Q: What are the target and the starting design, and how do they sit together?

A: The target is a cupin from the Bacteroidota/Chlorobiota group, possibly one domain of a larger protein.

Target: MKNNLFERPQDLNDKFEHFLTLFPDNIESENYNDSDENKSGIQIERIISAGHITPEGRWLEQEKNEWVILIKGNADILFFDESKFLLNAGDHLFIPAGVKHRVTKTSSDPECIWLAVHFKS

Starting nanobody: EVQLVESGGGLVQAGGSLRLSCVASGITVFYAEMAWYRQPPGNERDWVATIIGLATAKADSVKGRFTVSRDNAKNTLYLQMNSLEPEDTATYYCWDENRKIWGQGTLVTVSS

Predicted starting complex, target first:
Amino acid sequence: MKNNLFERPQDLNDKFEHFLTLFPDNIESENYNDSDENKSGIQIERIISAGHITPEGRWLEQEKNEWVILIKGNADILFFDESKFLLNAGDHLFIPAGVKHRVTKTSSDPECIWLAVHFKS
Amino acid sequence: EVQLVESGGGLVQAGGSLRLSCVASGITVFYAEMAWYRQPPGNERDWVATIIGLATAKADSVKGRFTVSRDNAKNTLYLQMNSLEPEDTATYYCWDENRKIWGQGTLVTVSS
């Protein structure tokens, strides 16, 4: 089925982050439960964010590796080791599994559109 | 219109485990920044853990002991609590960060 990354849900509020699964981790299963053994190991998300940030003092991490590209907008990502990346459209990052990071800026005009690929090592 | 209903609290001995659930209606939990907070008796609510997309964050006090997760098919947020200590005694609340909505809470009591 054909979809477009720029299609925006109509009811999003101010300062938000919205995820859409484009490729579910359990595509060979009829359930999307985390307990399925037949997971593909790859999950692809479209993310729209506008003004959302990770609160100071909180650090995000995940079990899978993440390759993420910013399609539209501008954003800042801060890693726990104090590395900071200022992203414009077309920029991409690799975030290894378990690496702590924060999103410290997402533009609202234009909104940020991201494509994230999550995969196991 | 939006409701968050917690369950799974109870009395447990120190070192034990509990799994809390937060069943949501009126929202899709995967699309929201969801969190667990707890309120010890006579104290303010403290942040415990956050889940957004595939990423999580946890307070230092629960690191290595608590895990936040969700089941998208059941529209349910979970908090798995292991190696419970008496200091974990609190009412635990589910929180929707986007809409600023609390659940009713579920009481966890950890006996020494």

All structures and binding effects here are computed predictions, not measurements. Numbering is sequential along each chain, not an antibody scheme.

The binder's CDR1 lies against target His18, Phe19, Glu45 and His52. CDR2 packs on target Glu17, Phe19, Gln43, Leu60 and His118, and pairs its backbone with Glu61. Framework residues Tyr37 and Trp47 meet target Arg58.

Q: Binder Ile52, in CDR2, packs on target Glu17, Phe19 and Leu60. What does Ile52Val do?

A: The modelled interaction is about the same, so the starting design remains the incumbent, the best so far. Valine keeps only the Phe19 contact, suggesting that isoleucine's extra reach is dispensable.

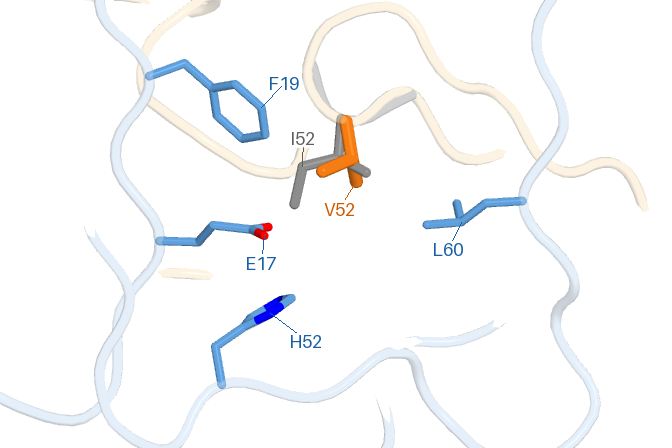
Ile52Val, with the old side chain gray, the new one orange, and target Glu17, Phe19, His52 and Leu60 blue. These views use one predicted model apiece and draw its polar contacts as dashes; the text counts only contacts that most of the models share.

Q: Nearby, Leu54 rests on target Gln43 and His118. What about Leu54Pro?

A: The modelled interaction gets weaker. Proline touches His118 but loses Gln43, probably because its compact ring cannot span both.

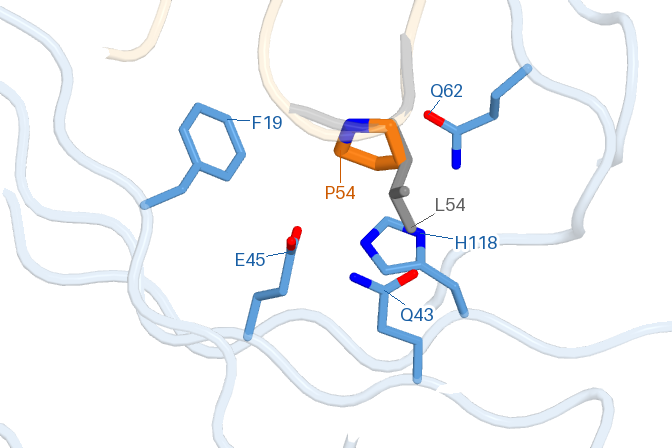
Leu54Pro with target Gln43 and His118.

Q: Gly53 of CDR2 only grazes target Phe19. How does Gly53Glu fare?

A: The predicted interaction is far weaker. No reliable pose emerges, perhaps because a long side chain has no room here.

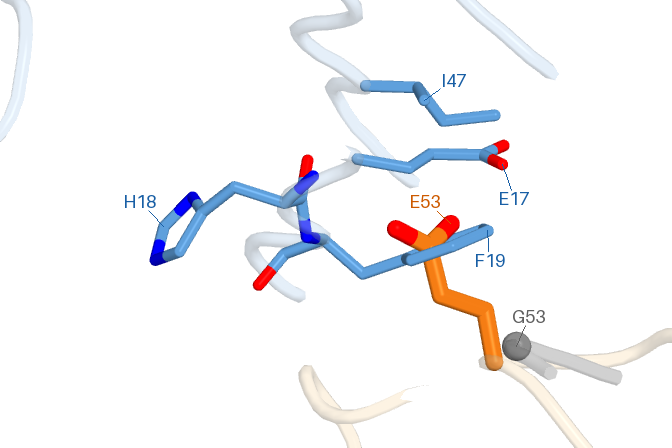
Gly53Glu laid onto the incumbent's pose, with target Glu17, His18, Phe19 and Ile47.

Q: Binder Thr50 makes slight contact with target Arg58. And Thr50Glu?

A: It weakens the modelled interaction. Glutamate forms a salt bridge with Arg58, so the contacts don't explain the loss.

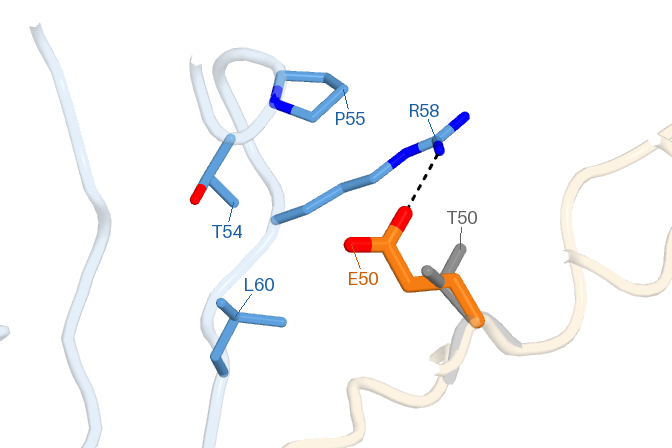
Thr50Glu with target Arg58 and Leu60.

Q: Arg99, in CDR3, has no stable contact with the target. What happens with Arg99Lys?

A: The modelled interaction gets stronger, and this variant becomes the incumbent. Lysine forms a salt bridge with target Asp11 and a hydrogen bond to its backbone, while binder Tyr31 gains a backbone hydrogen bond with target Phe19. The lysine's compact charged tip may suit this acidic loop site better.

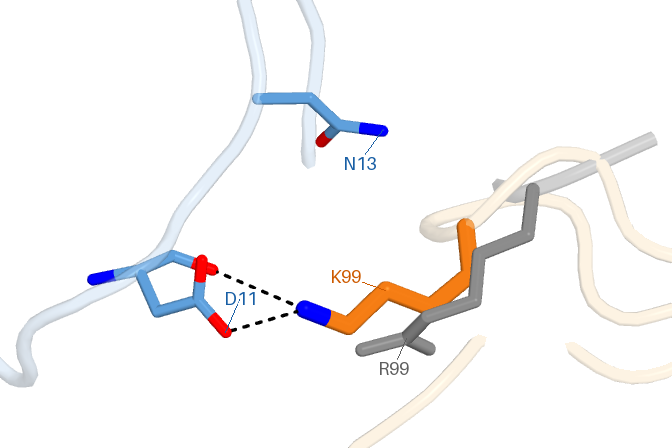
Arg99Lys with target Asp11 and Asn13.

Q: What of Gly53Ala+Asn98Asp? Gly53 skims target Phe19, while Asn98 in CDR3 hydrogen-bonds to target Asn13 through its own backbone, and to the backbone of target Glu17.

A: Together they make the modelled interaction weaker. Alanine packs on Phe19, but aspartate loses the Glu17 bond, and binder Tyr31 loses its backbone bond and its packing on target His18 and Leu20. Alanine may crowd the site, or aspartate may miss asparagine's hydrogen-bond donor; the pair leaves this open.

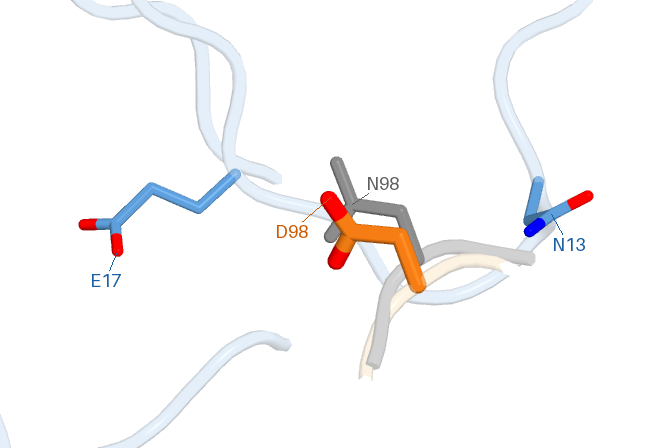
Asn98Asp with target Asn13 and Glu17.

Q: Leu54Gly removes the side chain lying on target Gln43 and His118. What follows?

A: A much weaker modelled interaction. Glycine merely brushes target Glu61 and Gln62, so lost packing and a floppier loop are plausible causes.

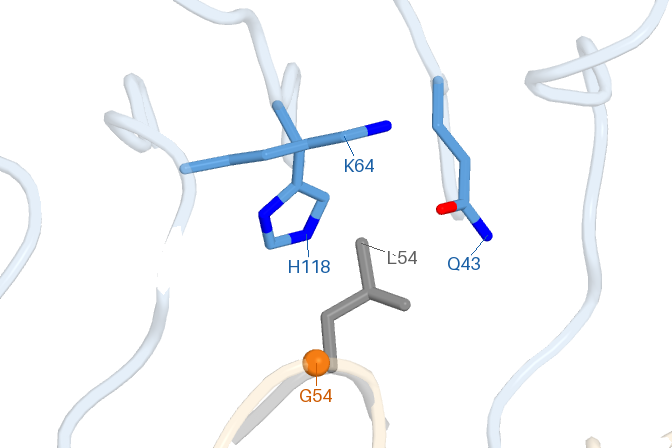
Leu54Gly with target Gln43, Lys64 and His118.

Q: Leu54Ile+Thr56Ser changes that same leucine and the CDR2 threonine whose backbone pairs with target Glu61. How does it compare?

A: The modelled interaction weakens sharply. Serine keeps the pairing, and isoleucine touches target Gln62 and His118 but not Gln43. Binder Asn98 gains target Phe16, yet Tyr31 and Lys99 lose their hydrogen bonds to the target's backbone. The binder may shift, though neither mutation can be singled out.

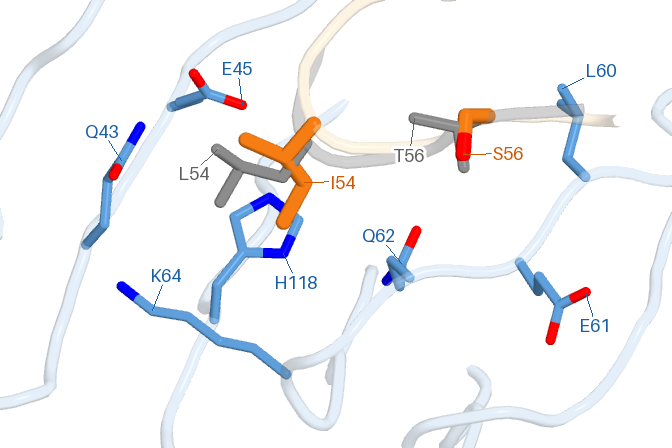
Leu54Ile+Thr56Ser with target Gln43, Glu61, Gln62 and His118.

Q: In CDR1, Phe30 packs on target Glu45. What does Phe30Ile bring?

A: The modelled interaction is essentially unchanged, and the incumbent stays. Isoleucine packs on target Tyr32 instead, apparently an even trade.

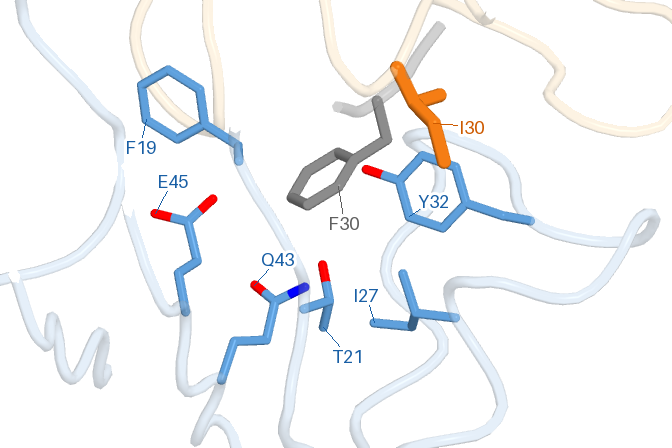
Phe30Ile with target Tyr32 and Glu45.

Q: What about Gly53Lys, at the glycine just touching target Phe19?

A: The modelled interaction becomes far weaker, with no dependable pose. Both charges fare badly here, which points to size, or a need for glycine's backbone flexibility.

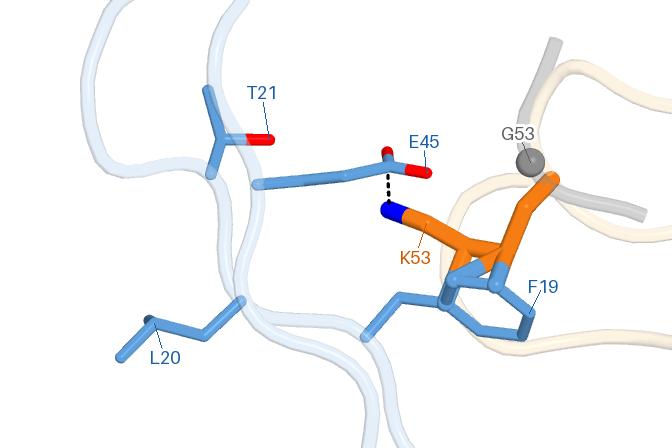
Gly53Lys with target Phe19, Leu20, Thr21 and Glu45.

Q: Thr56 pairs backbones with target Glu61. How does Thr56Val do?

A: The predicted interaction weakens. The pairing survives, but binder Tyr31 loses contact with target His18. Valine has threonine's shape without its hydroxyl, so that group may matter, though the contacts don't show how.

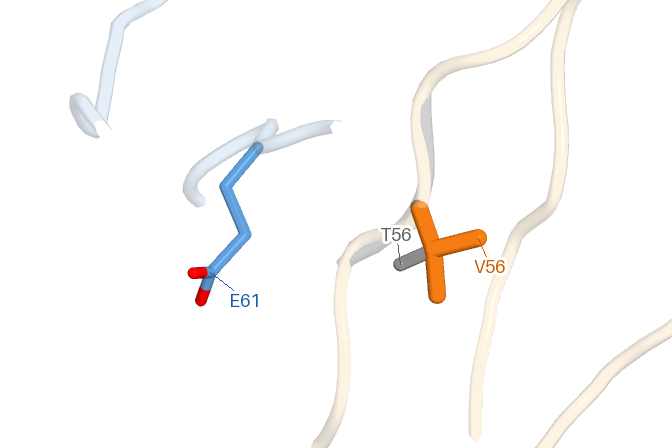
Thr56Val with target Glu61.

Q: Binder Tyr31 packs on target His18, Phe19 and Leu20 and pairs backbones with Phe19; Ala57 in CDR2 sits on target Leu60. What does Tyr31Phe+Ala57Leu give?

A: A far weaker modelled interaction, without a trustworthy pose. The missing hydroxyl, the bulkier leucine or both could be responsible.

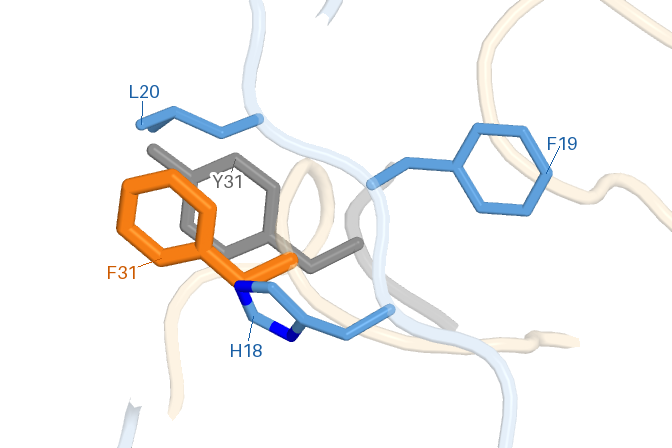
Tyr31Phe with target His18, Phe19 and Leu20.

Q: And Ile52Phe, where isoleucine meets target Glu17, Phe19 and Leu60?

A: The modelled interaction gets much weaker. Phenylalanine keeps all three contacts and adds target His52, while binder Leu54 gains target Glu45. More contact need not mean a better fit: the ring may be too bulky for a site that accepts valine.

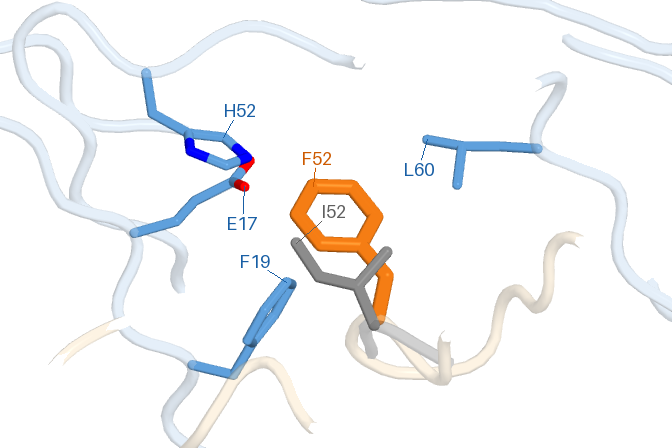
Ile52Phe with target Glu17, Phe19, His52 and Leu60.

Q: Ile52His+Asn98His replaces that isoleucine and the asparagine bonded to target Asn13 and Glu17. What is the result?

A: The predicted interaction weakens greatly. The histidine at binder position 52 hydrogen-bonds to target Glu17 but loses Leu60, and the one at 98 scarcely reaches Asn13. Binder Tyr31 also loses its backbone pairing and some packing. Either ring could be a poor fit.

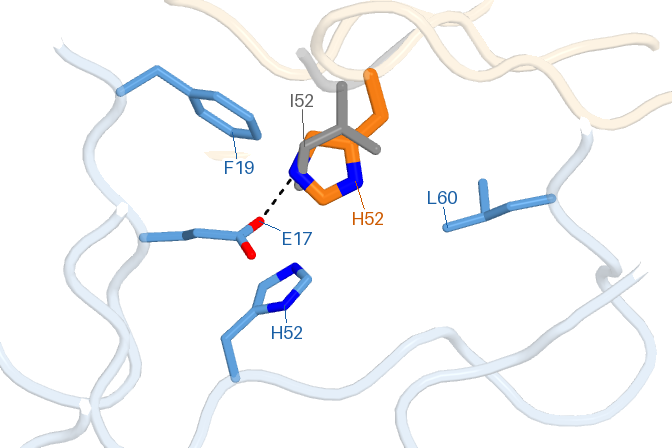
Ile52His with target Glu17, Phe19, His52 and Leu60.

Q: How about Phe30Arg+Ile52Val, with Phe30 on target Glu45 and Ile52 on target Glu17, Phe19 and Leu60?

A: The modelled interaction strengthens, making this the incumbent, with Lys99 retained. Arginine hydrogen-bonds to target Thr21, valine packs on Phe19 and Leu60, and binder Asn72 gains a hydrogen bond to target Asp34. Valine alone made little difference earlier, so arginine's long polar side chain is the likelier contributor, though it is not tested alone.

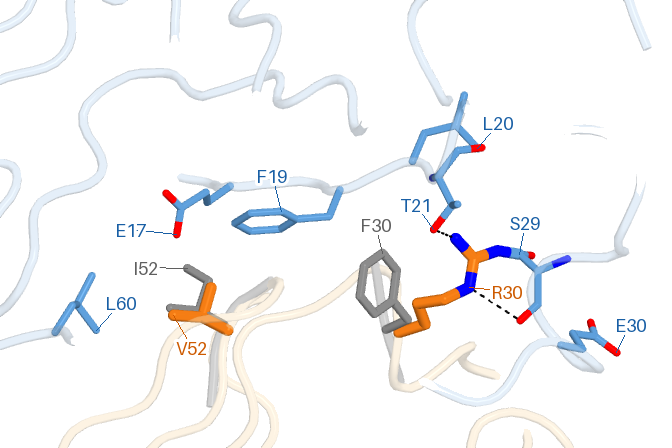
Phe30Arg+Ile52Val with target Glu17, Phe19, Thr21 and Leu60.

Q: Glu33, in CDR1, hydrogen-bonds to target His52 and lies near the like charge of target Glu17. What does Glu33Tyr do?

A: The modelled interaction gets stronger, and the mutation joins the incumbent. Tyrosine packs on both residues. Binder Glu97 now packs on and hydrogen-bonds to target His52, and Asn98 gains target Phe16. Relieving repulsion while adding an aromatic surface probably explains the gain.

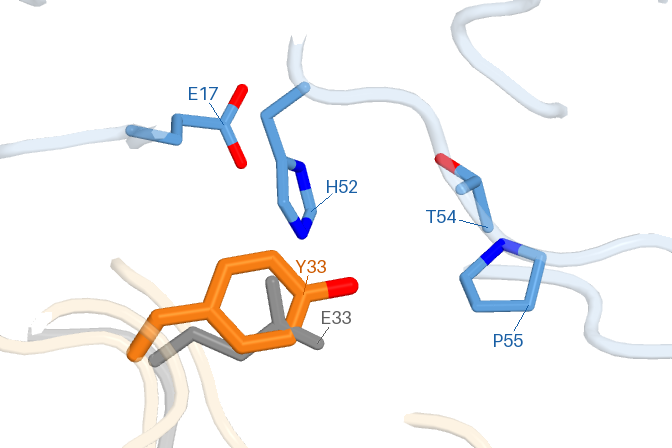
Glu33Tyr with target Glu17, His52, Thr54 and Pro55.

Q: Which design is best overall?

A: The one carrying Phe30Arg+Glu33Tyr+Ile52Val+Arg99Lys.

Final nanobody: EVQLVESGGGLVQAGGSLRLSCVASGITVRYAYMAWYRQPPGNERDWVATIVGLATAKADSVKGRFTVSRDNAKNTLYLQMNSLEPEDTATYYCWDENKKIWGQGTLVTVSS

Its modelled interaction is far stronger than the starting design's, and its interface is confidently predicted. Here binder Arg30 also packs on target Tyr32 and forms a salt bridge with target Asp34, while Lys99 holds target Asp11 through the backbone hydrogen bond alone.

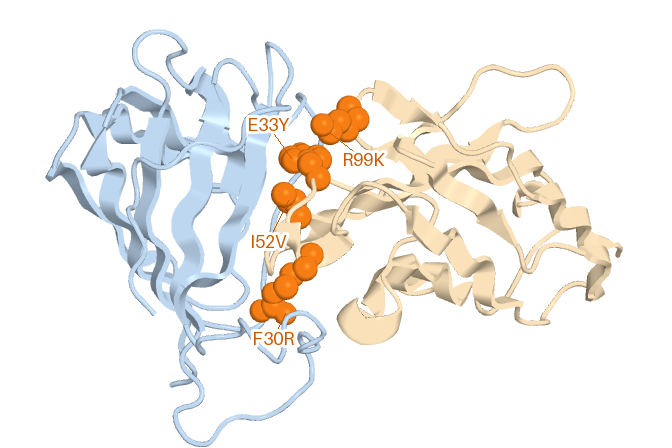
The final complex, with the target pale blue, the binder pale orange and the changed side chains as orange spheres.

Q: What does this target want from a binder?

A: The predictions favor close packing along the target strand from Glu17 to Thr21, with polar anchors around it. In CDR1, that means arginine at 30 reaching target Thr21 and Asp34, Tyr31 pairing with the strand, and an uncharged aromatic at 33 against target Glu17 and His52. In CDR2, they favor valine or isoleucine at 52, glycine at 53, leucine at 54 spanning target Gln43 and His118, and threonine at 56 beside target Glu61. In CDR3, they favor lysine at 99 for target Asp11. Tyr31, Ala57 and Asn98 seem worth keeping, though they are only changed in paired mutations.

The predictions disfavor rings at binder position 52, long charged side chains at 53, shortening Leu54, and glutamate at 50, even with its salt bridge.